# Mutating a minibinder against Cryptococcus U6 snRNA phosphodiesterase 1

The target was U6 snRNA phosphodiesterase 1, an RNA-processing enzyme from Cryptococcus. Its binding site centred on an exposed strand flanked by loops and short stretches of helix.

Target sequence: MALVDYSSESDSESCKRPSLTPPPPPKRAKKLPSLPATFDTAPKDDPSLHQGRTRSRPFVDGEYNTHVYLSLAIPPLLLSTLKELLSSFPSTTNPLHSLLPDLHISLTRPLPLRRHQTKSFTDDLKAKLAKEVPAFRLSLAGRVKEYFSEVHVENGQGRGFLALRVGAGAAELKEVVDKTLDPLLKISHLPTYHNNPEFHTSFAWTLRGQEETMVLGDALDEEVERPTEKCLFSQELLDKINDRFEERLLAAQPTGGWLIDSIELKISKDITAIPLRMP

Starting 90-residue minibinder: SDEYQRNRYKVRVLFRLEDDDGDRLSFTMDVVLLRDADGIARVVSAVLFHDGEFYTREDGFGPFSPRLQRKFAKVVRLAEARVNRRLAAQ

Computed backbone of the complex, before any changes:
């Protein structure tokens, strides 16, 4: 069974696979976006609420797990299309968990907000968004891409995600991150987002164990170790799924895209929808 | 759980075989193993990918000839052996 996240800001490492025709290239090789992880004290990690990051930095008592993101209301046709798409993937002992019907796009990493900062951060964010960020339209690509959270080195835990990349609206989101969020985060001594983020919304995830790749020659001899990309599924399967569903995923989105007129701030369990600038 | 994930291993095997008609076919196989309490990793699933389709071990790895199916079984064993060699070296 597949469950959520993660149009996570973090670590949208795409899986890139070489051609598997002749000879299968030695390819390569471990994860989640974010999020919030609740932290108070470490309010429960719900995959639907964050990228499944296990721990870039552990939260301590007195820190509220905080996340800035936006939500997309999923149209019924897009929902049913994504459910059909998920059924096209193989079942395994490590099931693919659906995040549907929730679609989120992260704009920050998980933020360890302290109690004394909560009011000022909220008020400043409201003021900046209302002043600096006009409403805009957003669309998703019609091709599924894989993203990965950081893998905990000691135990190999991590998550892999199936997601749709943002198309229209990506430049606007980057302006929000660069011009509005990152300056506020810096003066608050909070971590900033990635350089050059690839915004996306995840609709399914799976747990990852320890992973490696073997490339065998014609006699099925074991070859020397080679660098590999981490991939959840073969590129051939992904290409076929994407060829089958691309036009349908595009057609199932709202005409003209989603109107983005608010951004959500979650502090621990409290969610505030913050309006963008009025037209 | 954390314990389950620490004991779970996935090996992706890239390989090619010649079919009965002489055509060279490319395959990817994902082999999942769990490490038992005795420290031995054992295969719990294997999924073969070819030409955008997938086939499971439970269905004999699909419509391929018995010769190819025996080769697929060998690939599974090679993946299992690789994981257990690495565990023994830790």
């Amino acid at each position: 069974m597949a469950l959520v996240d993660y149009s996570s800001e973090s670590d949208s490492e795409s899986c890139k696979r070489p051609s598997l025709t002749p000879p299968p290239p030695p390819k390569r090789a471990k994860k989640l976006p974010s999020l919030p992880a609740t932290f108070d004290t470490a309010p429960k990690d719900d995959p639907s609420l964050h990228q499944g990051r296990t721990r870039s930095r552990p939260f301590v008592d007195g820190e509220y797990n905080t996340h800035v993101y936006l939500s997309l209301a999923i149209p019924p046709l897009l929902l049913s299309t994504l459910k059909e798409l998920l059924s096209s993937f193989p079942s395994t002992t490590n099931p693919l968990h659906s995040l549907l019907p929730d679609l989120h796009i992260s704009l920050t990493r998980p933020l360890p907000l302290r109690r004394h900062q909560t009011k000022s951060f909220t008020d400043d964010l409201k003021a900046k968004l209302a002043k600096e960020v006009p409403a805009f339209r957003l669309s998703l690509a019609g091709r599924v891409k894989e993203y990965f959270s950081e893998v905990h080195v000691e135990n190999g835990q991590g998550r892999g995600f199936l997601a749709l990349r943002v198309g229209a609206g990506a430049a606007e989101l980057k302006e929000v991150v660069d011009k509005t969020l990152d300056p506020l985060l810096k003066i608050s001594h909070l971590p900033t987002y990635h350089n050059n983020p690839e915004f996306h919304t995840s609709f399914a995830w799976t747990l990852r164990g320890q992973e490696e790749t073997m490339v065998l020659g014609d006699a099925l001899d074991e070859e020397v170790e080679r660098p590999t990309e981490k991939c959840l599924f073969s590129q051939e399967l992904l290409d076929k799924i994407n060829d089958r569903f691309e036009e349908r995923l595009l057609a199932a989105q709202p005409t003209g895209g989603w109107l983005i007129d608010s951004i959500e701030l979650k502090i621990s369990k409290d969610i505030t929808a913050i309006p963008l600038r009025m037209p | 759980s954390d314990e389950y994930q620490r004991n779970r291993y996935k090996v992706r095997v890239l390989f090619r075989l010649e079919d009965d008609d002489g055509d060279r076919l490319s395959f990817t196989m994902d082999v999942v193993l769990l490490r038992d309490a005795d420290g031995i990793a054992r295969v719990v699933s294997a999924v073969l990918f070819h030409d955008g389709e997938f086939y499971t071990r439970e269905d004999g790895f699909g419509p391929f000839s018995p010769r190819l199916q025996r080769k697929f079984a060998k690939v599974v064993r090679l993946a299992e052996a690789r994981v257990n060699r690495r565990l023994a070296a830790q």

All structures and outcomes here were computed, not measured, with each effect judged by comparing predicted interfaces.

The binder's first strand initially paired with the target backbone from Q210 to L216. Its second helix covered target M214, L216 and L220, while its third and fourth strands reached target P90. Each trial mutated the best design so far, called the parent.

## Trial 1: R16E and F49I

The predicted consequence of R16E with F49I was worse binding. Binder F49 had rested against target P90, S234 and L237, whereas binder R16 only grazed target D218. The variant could not be placed reliably. Isoleucine may have covered less of the patch than the ring did, but the charge reversal could also have contributed.

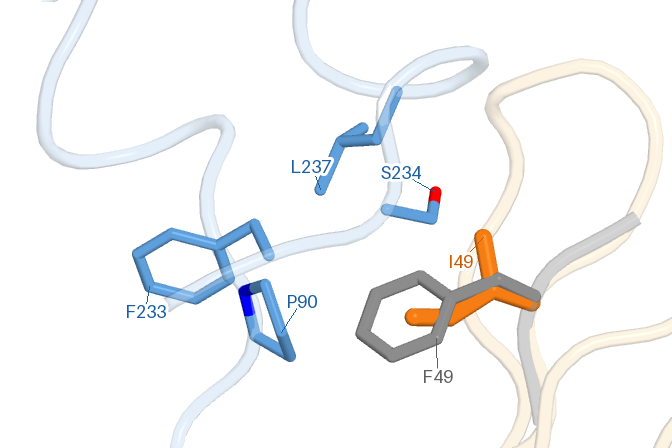
F49I overlaid on the parent's pose near target P90, S234 and L237, with the old side chain gray, the new one orange and target residues blue. Here and below, any dashes link polar atoms that lie close in one sampled model; a bond that most other predictions lack is treated as absent in the text.

## Trial 2: G52D

The G52D variant was expected to bind more weakly than the parent. Binder G52 sat in a loop brushing target E236, L237 and K240. No dependable pose emerged, but aspartate may have been repelled by E236 or strained a turn suited to glycine.

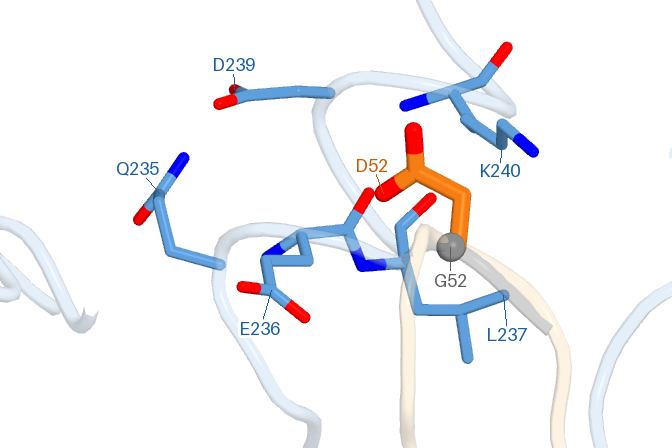
G52D overlaid on the parent's pose beside target E236, L237 and K240.

## Trial 3: Y9F and V47Q

What Y9F and V47Q did to modelled binding was weaken it. Binder Y9, on the first strand, had touched target Q210, and binder V47, on the third, had touched target P90. With the new pose uncertain, either the lost hydroxyl or a polar amide beside proline could have been responsible.

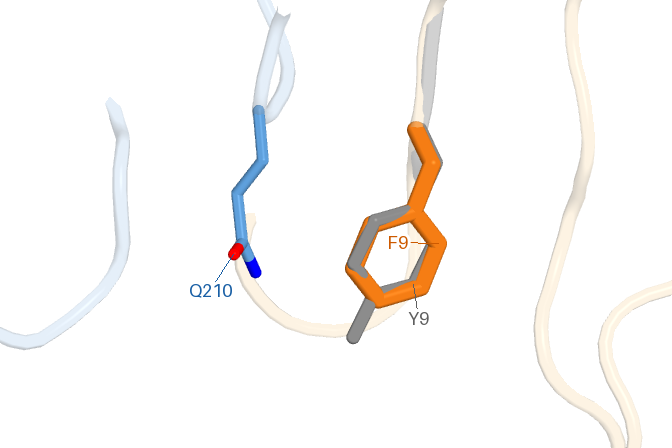
Y9F superimposed on the parent's pose next to target Q210.

## Trial 4: R12H

When R12H was introduced, the predicted complex was weaker. Besides pairing with the target strand, binder R12 had hydrogen-bonded to the backbone of target C231, L232 and F233. Histidine probably lacked the reach for that loop, although the variant gave no trustworthy pose to confirm this.

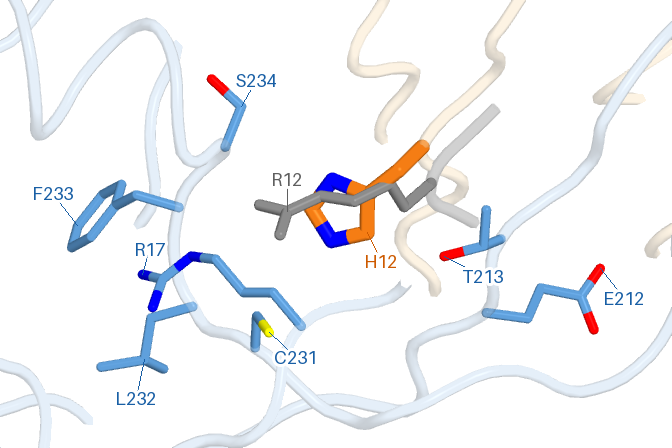
R12H near target E212, C231, L232 and F233.

## Trial 5: S45Q and G52V

For S45Q with G52V, the computed result was poorer binding. Binder S45, on the third strand, had only skimmed target T92 and T93, and the new contacts were unresolved. A second setback involving binder G52 suggested a need for glycine's flexibility or small size, though this trial did not isolate it.

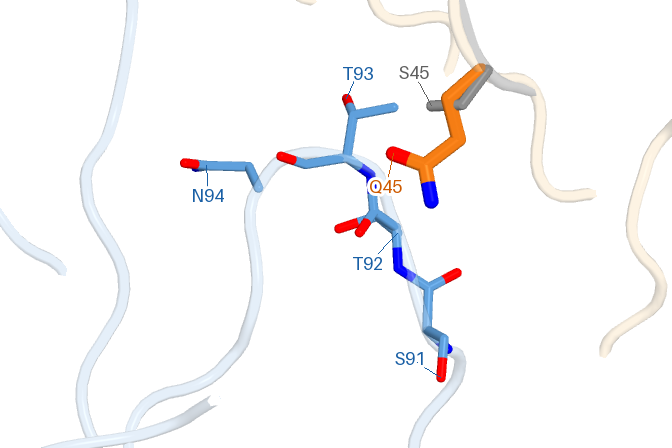
S45Q laid onto the parent's pose beside target S91 through N94.

## Trial 6: A79F

The A79F variant was expected to bind far more weakly than the parent. Binder A79, on the second helix, had made glancing contact with target M214. No reliable pose remained. A phenyl ring plausibly overfilled the space where that helix met the paired strands.

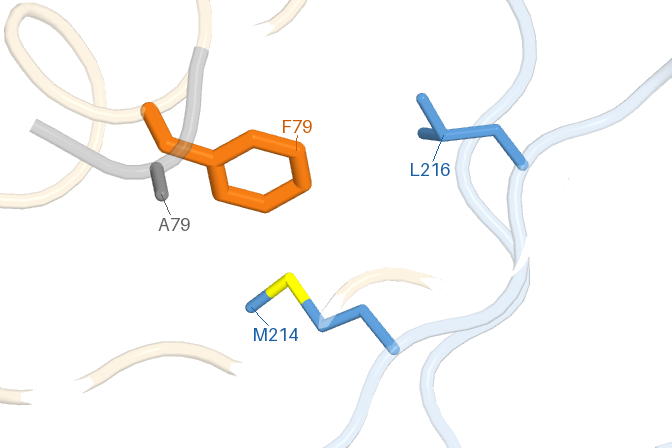
A79F beside target M214 and L216.

## Trial 7: E53Y and R82Y

Together, E53Y and R82Y weakened predicted binding. Binder E53, on the fourth strand, had formed a salt bridge with target K240, as had binder R82, on the second helix, with target E212. The variant's placement was uncertain, but neutral tyrosines could preserve neither charge pair, which may explain the loss.

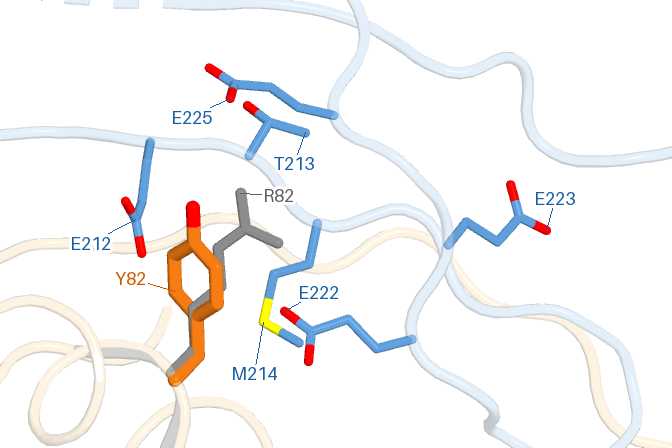
R82Y overlaid on the parent's pose near target E212 and M214.

## Trial 8: R12S and K71S

With R12S and K71S introduced, the modelled complex was weaker. It had no convincing pose. Serine was presumably too short to replace either binder R12 against the target's C231 loop or binder K71, on the second helix, against target L220.

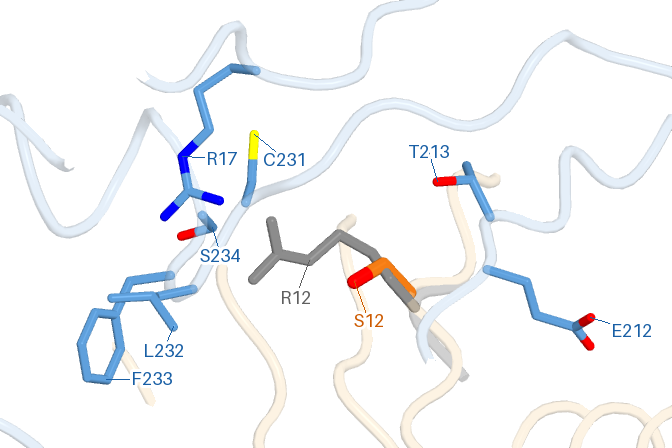
R12S near target C231, L232 and F233.

## Trial 9: S45D and R82V

The predicted consequence of S45D with R82V was improved binding. Where serine had hardly engaged, binder D45 hydrogen-bonded to target S91 and lay against T92. Binder V82 gave up the salt bridge to target E212 but kept contact with M214, a suitable nonpolar partner.

The pose shifted, and binder R8 and K10 gained hydrogen bonds to the target T92 backbone. Meanwhile, binder D2 and Q5 left target Q157, and Q5 replaced R8 in bonding to target Q210. Better engagement of the T92 loop may have outweighed the losses, but neither mutation could be credited alone. This variant became the parent.

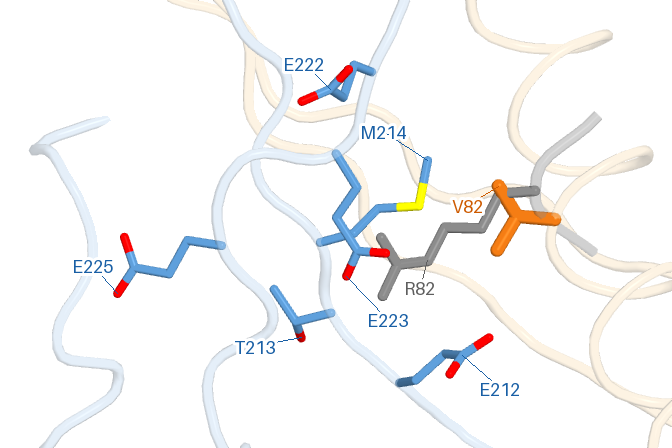
R82V beside target E212, M214 and E223.

## Trial 10: D45Y

The D45Y variant was expected to bind much more weakly than its new parent. Tyrosine still touched target T92 but lost the bond to S91. The binder moved, and its R8 and K10 lost their hydrogen bonds to that loop, suggesting that compact aspartate had supported a wider polar network.

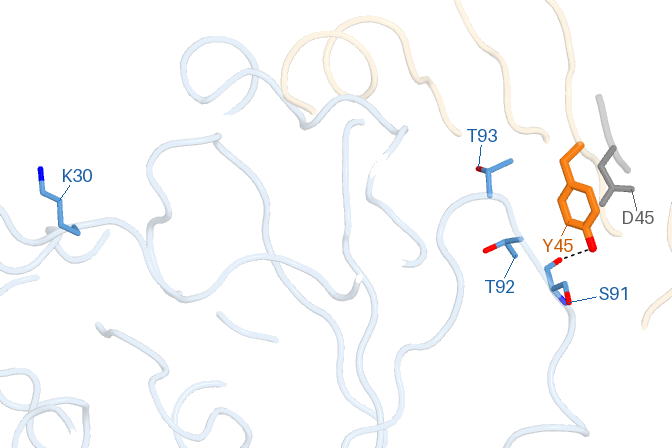
D45Y near target S91, T92 and T93.

## Trial 11: F15L and D30N

What F15L and D30N did to computed binding was weaken it sharply. Binder F15, on the first strand, had covered target L216 and L220, while binder D30, on the second, met target T92. Without a credible pose, reduced hydrophobic bulk and lost charge both remained possible causes.

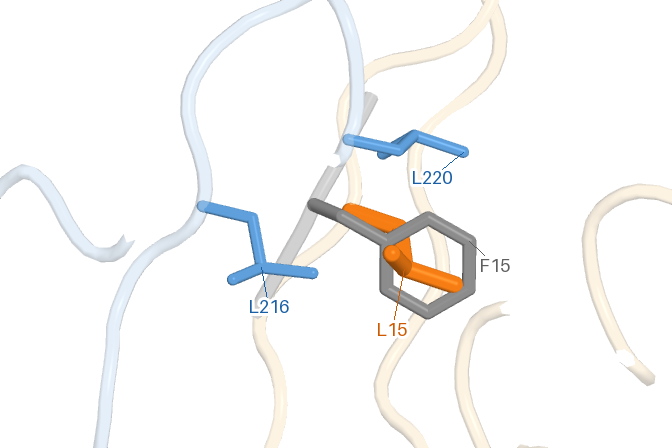
F15L superimposed on the parent's pose against target L216 and L220.

## Trial 12: Q5E and H50Y

When Q5E and H50Y were introduced, the predicted complex was about as tight as before. On the binder's first helix, position 5 exchanged a backbone hydrogen bond to target Q210 for contact with L207. Binder H50, on the third strand, had no consistent partner, and tyrosine merely brushed target E236. Both changes seemed peripheral, and neither was kept.

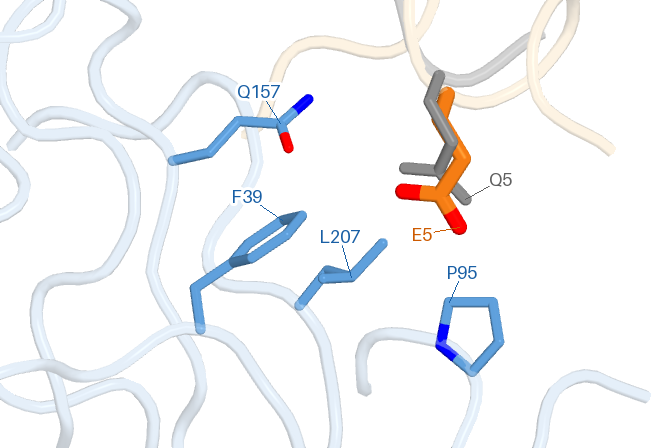
Q5E near target Q157 and L207.

## Trial 13: D45H and V47I

For D45H with V47I, the modelled result was worse binding. Binder H45 hydrogen-bonded to target T92 instead of S91, and binder I47 kept target P90 while trading T92 for T93. As the pose shifted, binder R8 and K10 again lost the target T92 backbone. Either larger side chain might have displaced the sheet.

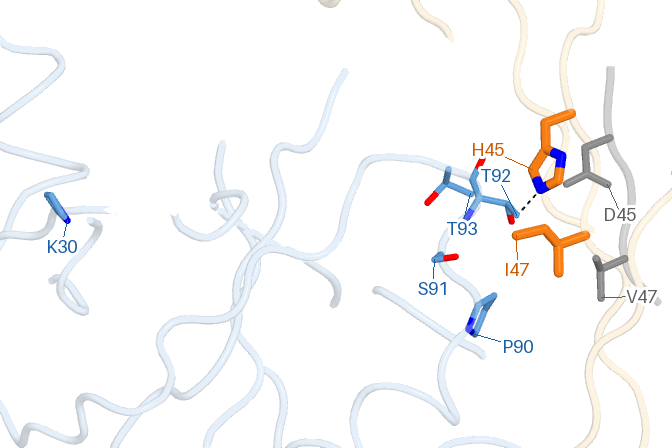
D45H and V47I beside target P90 through T93.

## Trial 14: F27I and F54L

The variant carrying F27I and F54L was expected to bind far more weakly than the parent. Binder F54, on the fourth strand, had leaned on target P90, whereas binder F27, on the second, made no stable target contact. The new arrangement was unresolved. Losing an aromatic partner for proline, or disturbing the binder's own fold, could have been the cause.

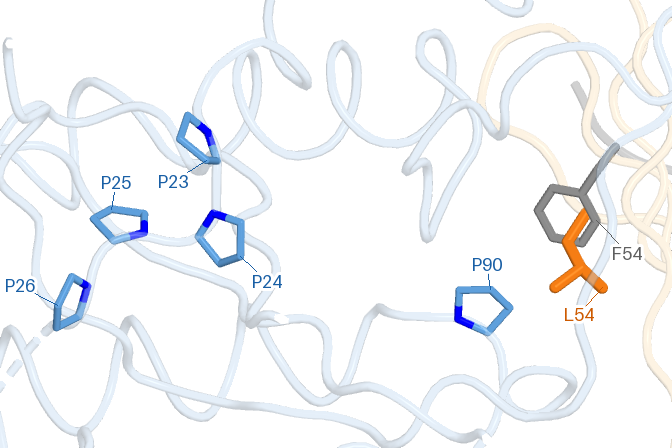
F54L near target P90 and P23 through P26.

## Trial 15: V32H

What V32H did to predicted binding was strengthen it greatly. On the binder's second strand, histidine touched target T92 just as valine had, so its own contacts did not explain the gain. The pose shifted, however: binder D45 hydrogen-bonded to the side chain and backbone of target T93, and binder R8 recovered its backbone pairing with target Q210.

In exchange, binder R8 lost its bonds to target T92 and N94, and binder Q5 its bond to target Q210. Histidine may have helped seat the sheet against loop and strand together. This variant became the parent.

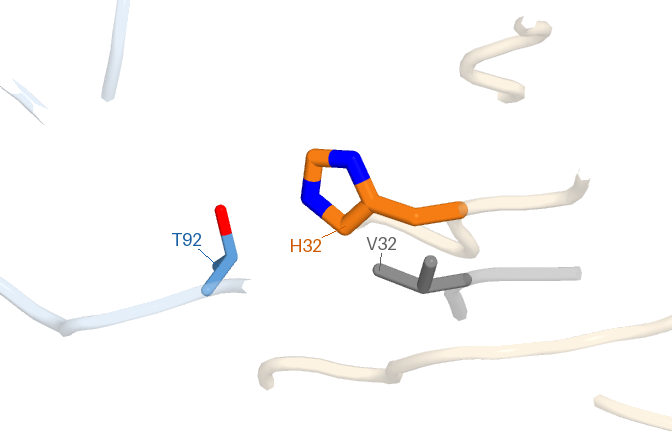
V32H against target T92.

## Trial 16: Y4Q and R12M

With Y4Q and R12M introduced, the computed complex was much weaker. Binder M12 preserved the strand pairing and touched target C231 and F233, but lacked arginine's hydrogen bonds to the C231 and L232 backbone. Position 4, on the binder's first helix, lost its faint contact with target T93 and N94. The pose also shifted, breaking the salt bridge from binder R86 to target E225. Arginine's lost bonds seemed the likelier cause, though Y4Q could not be excluded.

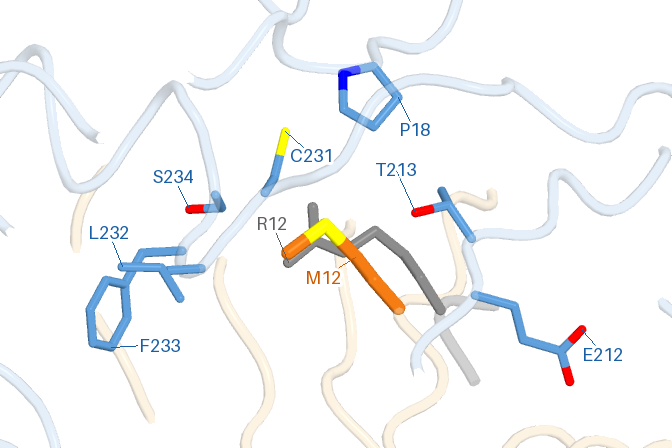
R12M near target T213, C231, L232 and F233.

## What this target wants from a binder

The best design carried S45D, R82V and V32H. It had a confidently modelled interface and was predicted to bind far better than the starting design.

Final sequence: SDEYQRNRYKVRVLFRLEDDDGDRLSFTMDVHLLRDADGIARVVDAVLFHDGEFYTREDGFGPFSPRLQRKFAKVVRLAEAVVNRRLAAQ

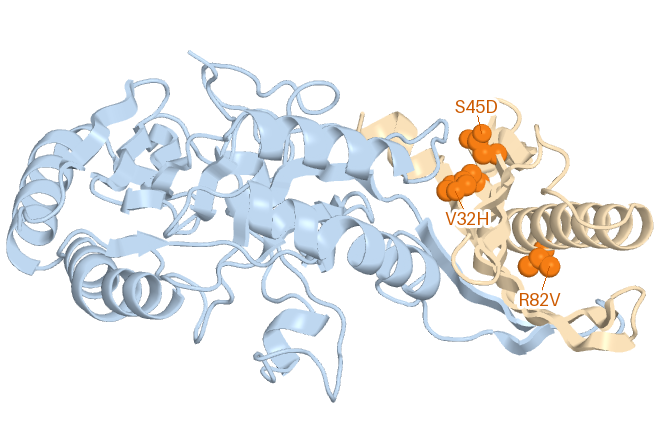
The final complex, with the target pale blue, the binder pale orange and the side chains changed by V32H, S45D and R82V as orange spheres.

The predictions favored a binder strand, residues 8 to 14, paired with target Q210 to L216, with arginine at binder position 12 donating hydrogen bonds to the target's C231 loop. At the target's T92 loop, they favored histidine at binder position 32 and a short hydrogen-bond acceptor, aspartate, at 45.

The preferred design also kept nonpolar F15, V75, L78 and V82 over the target patch of M214, L216 and L220. Aromatic binder residues F49 and F54 met target P90, and acidic binder E53 faced target K240, although none of these residues was tested alone.

The predictions argued against replacing binder R12 or G52, or placing bulky rings at 45 or 79. Less directly, they also disfavored trading the interface phenylalanines for smaller aliphatic side chains.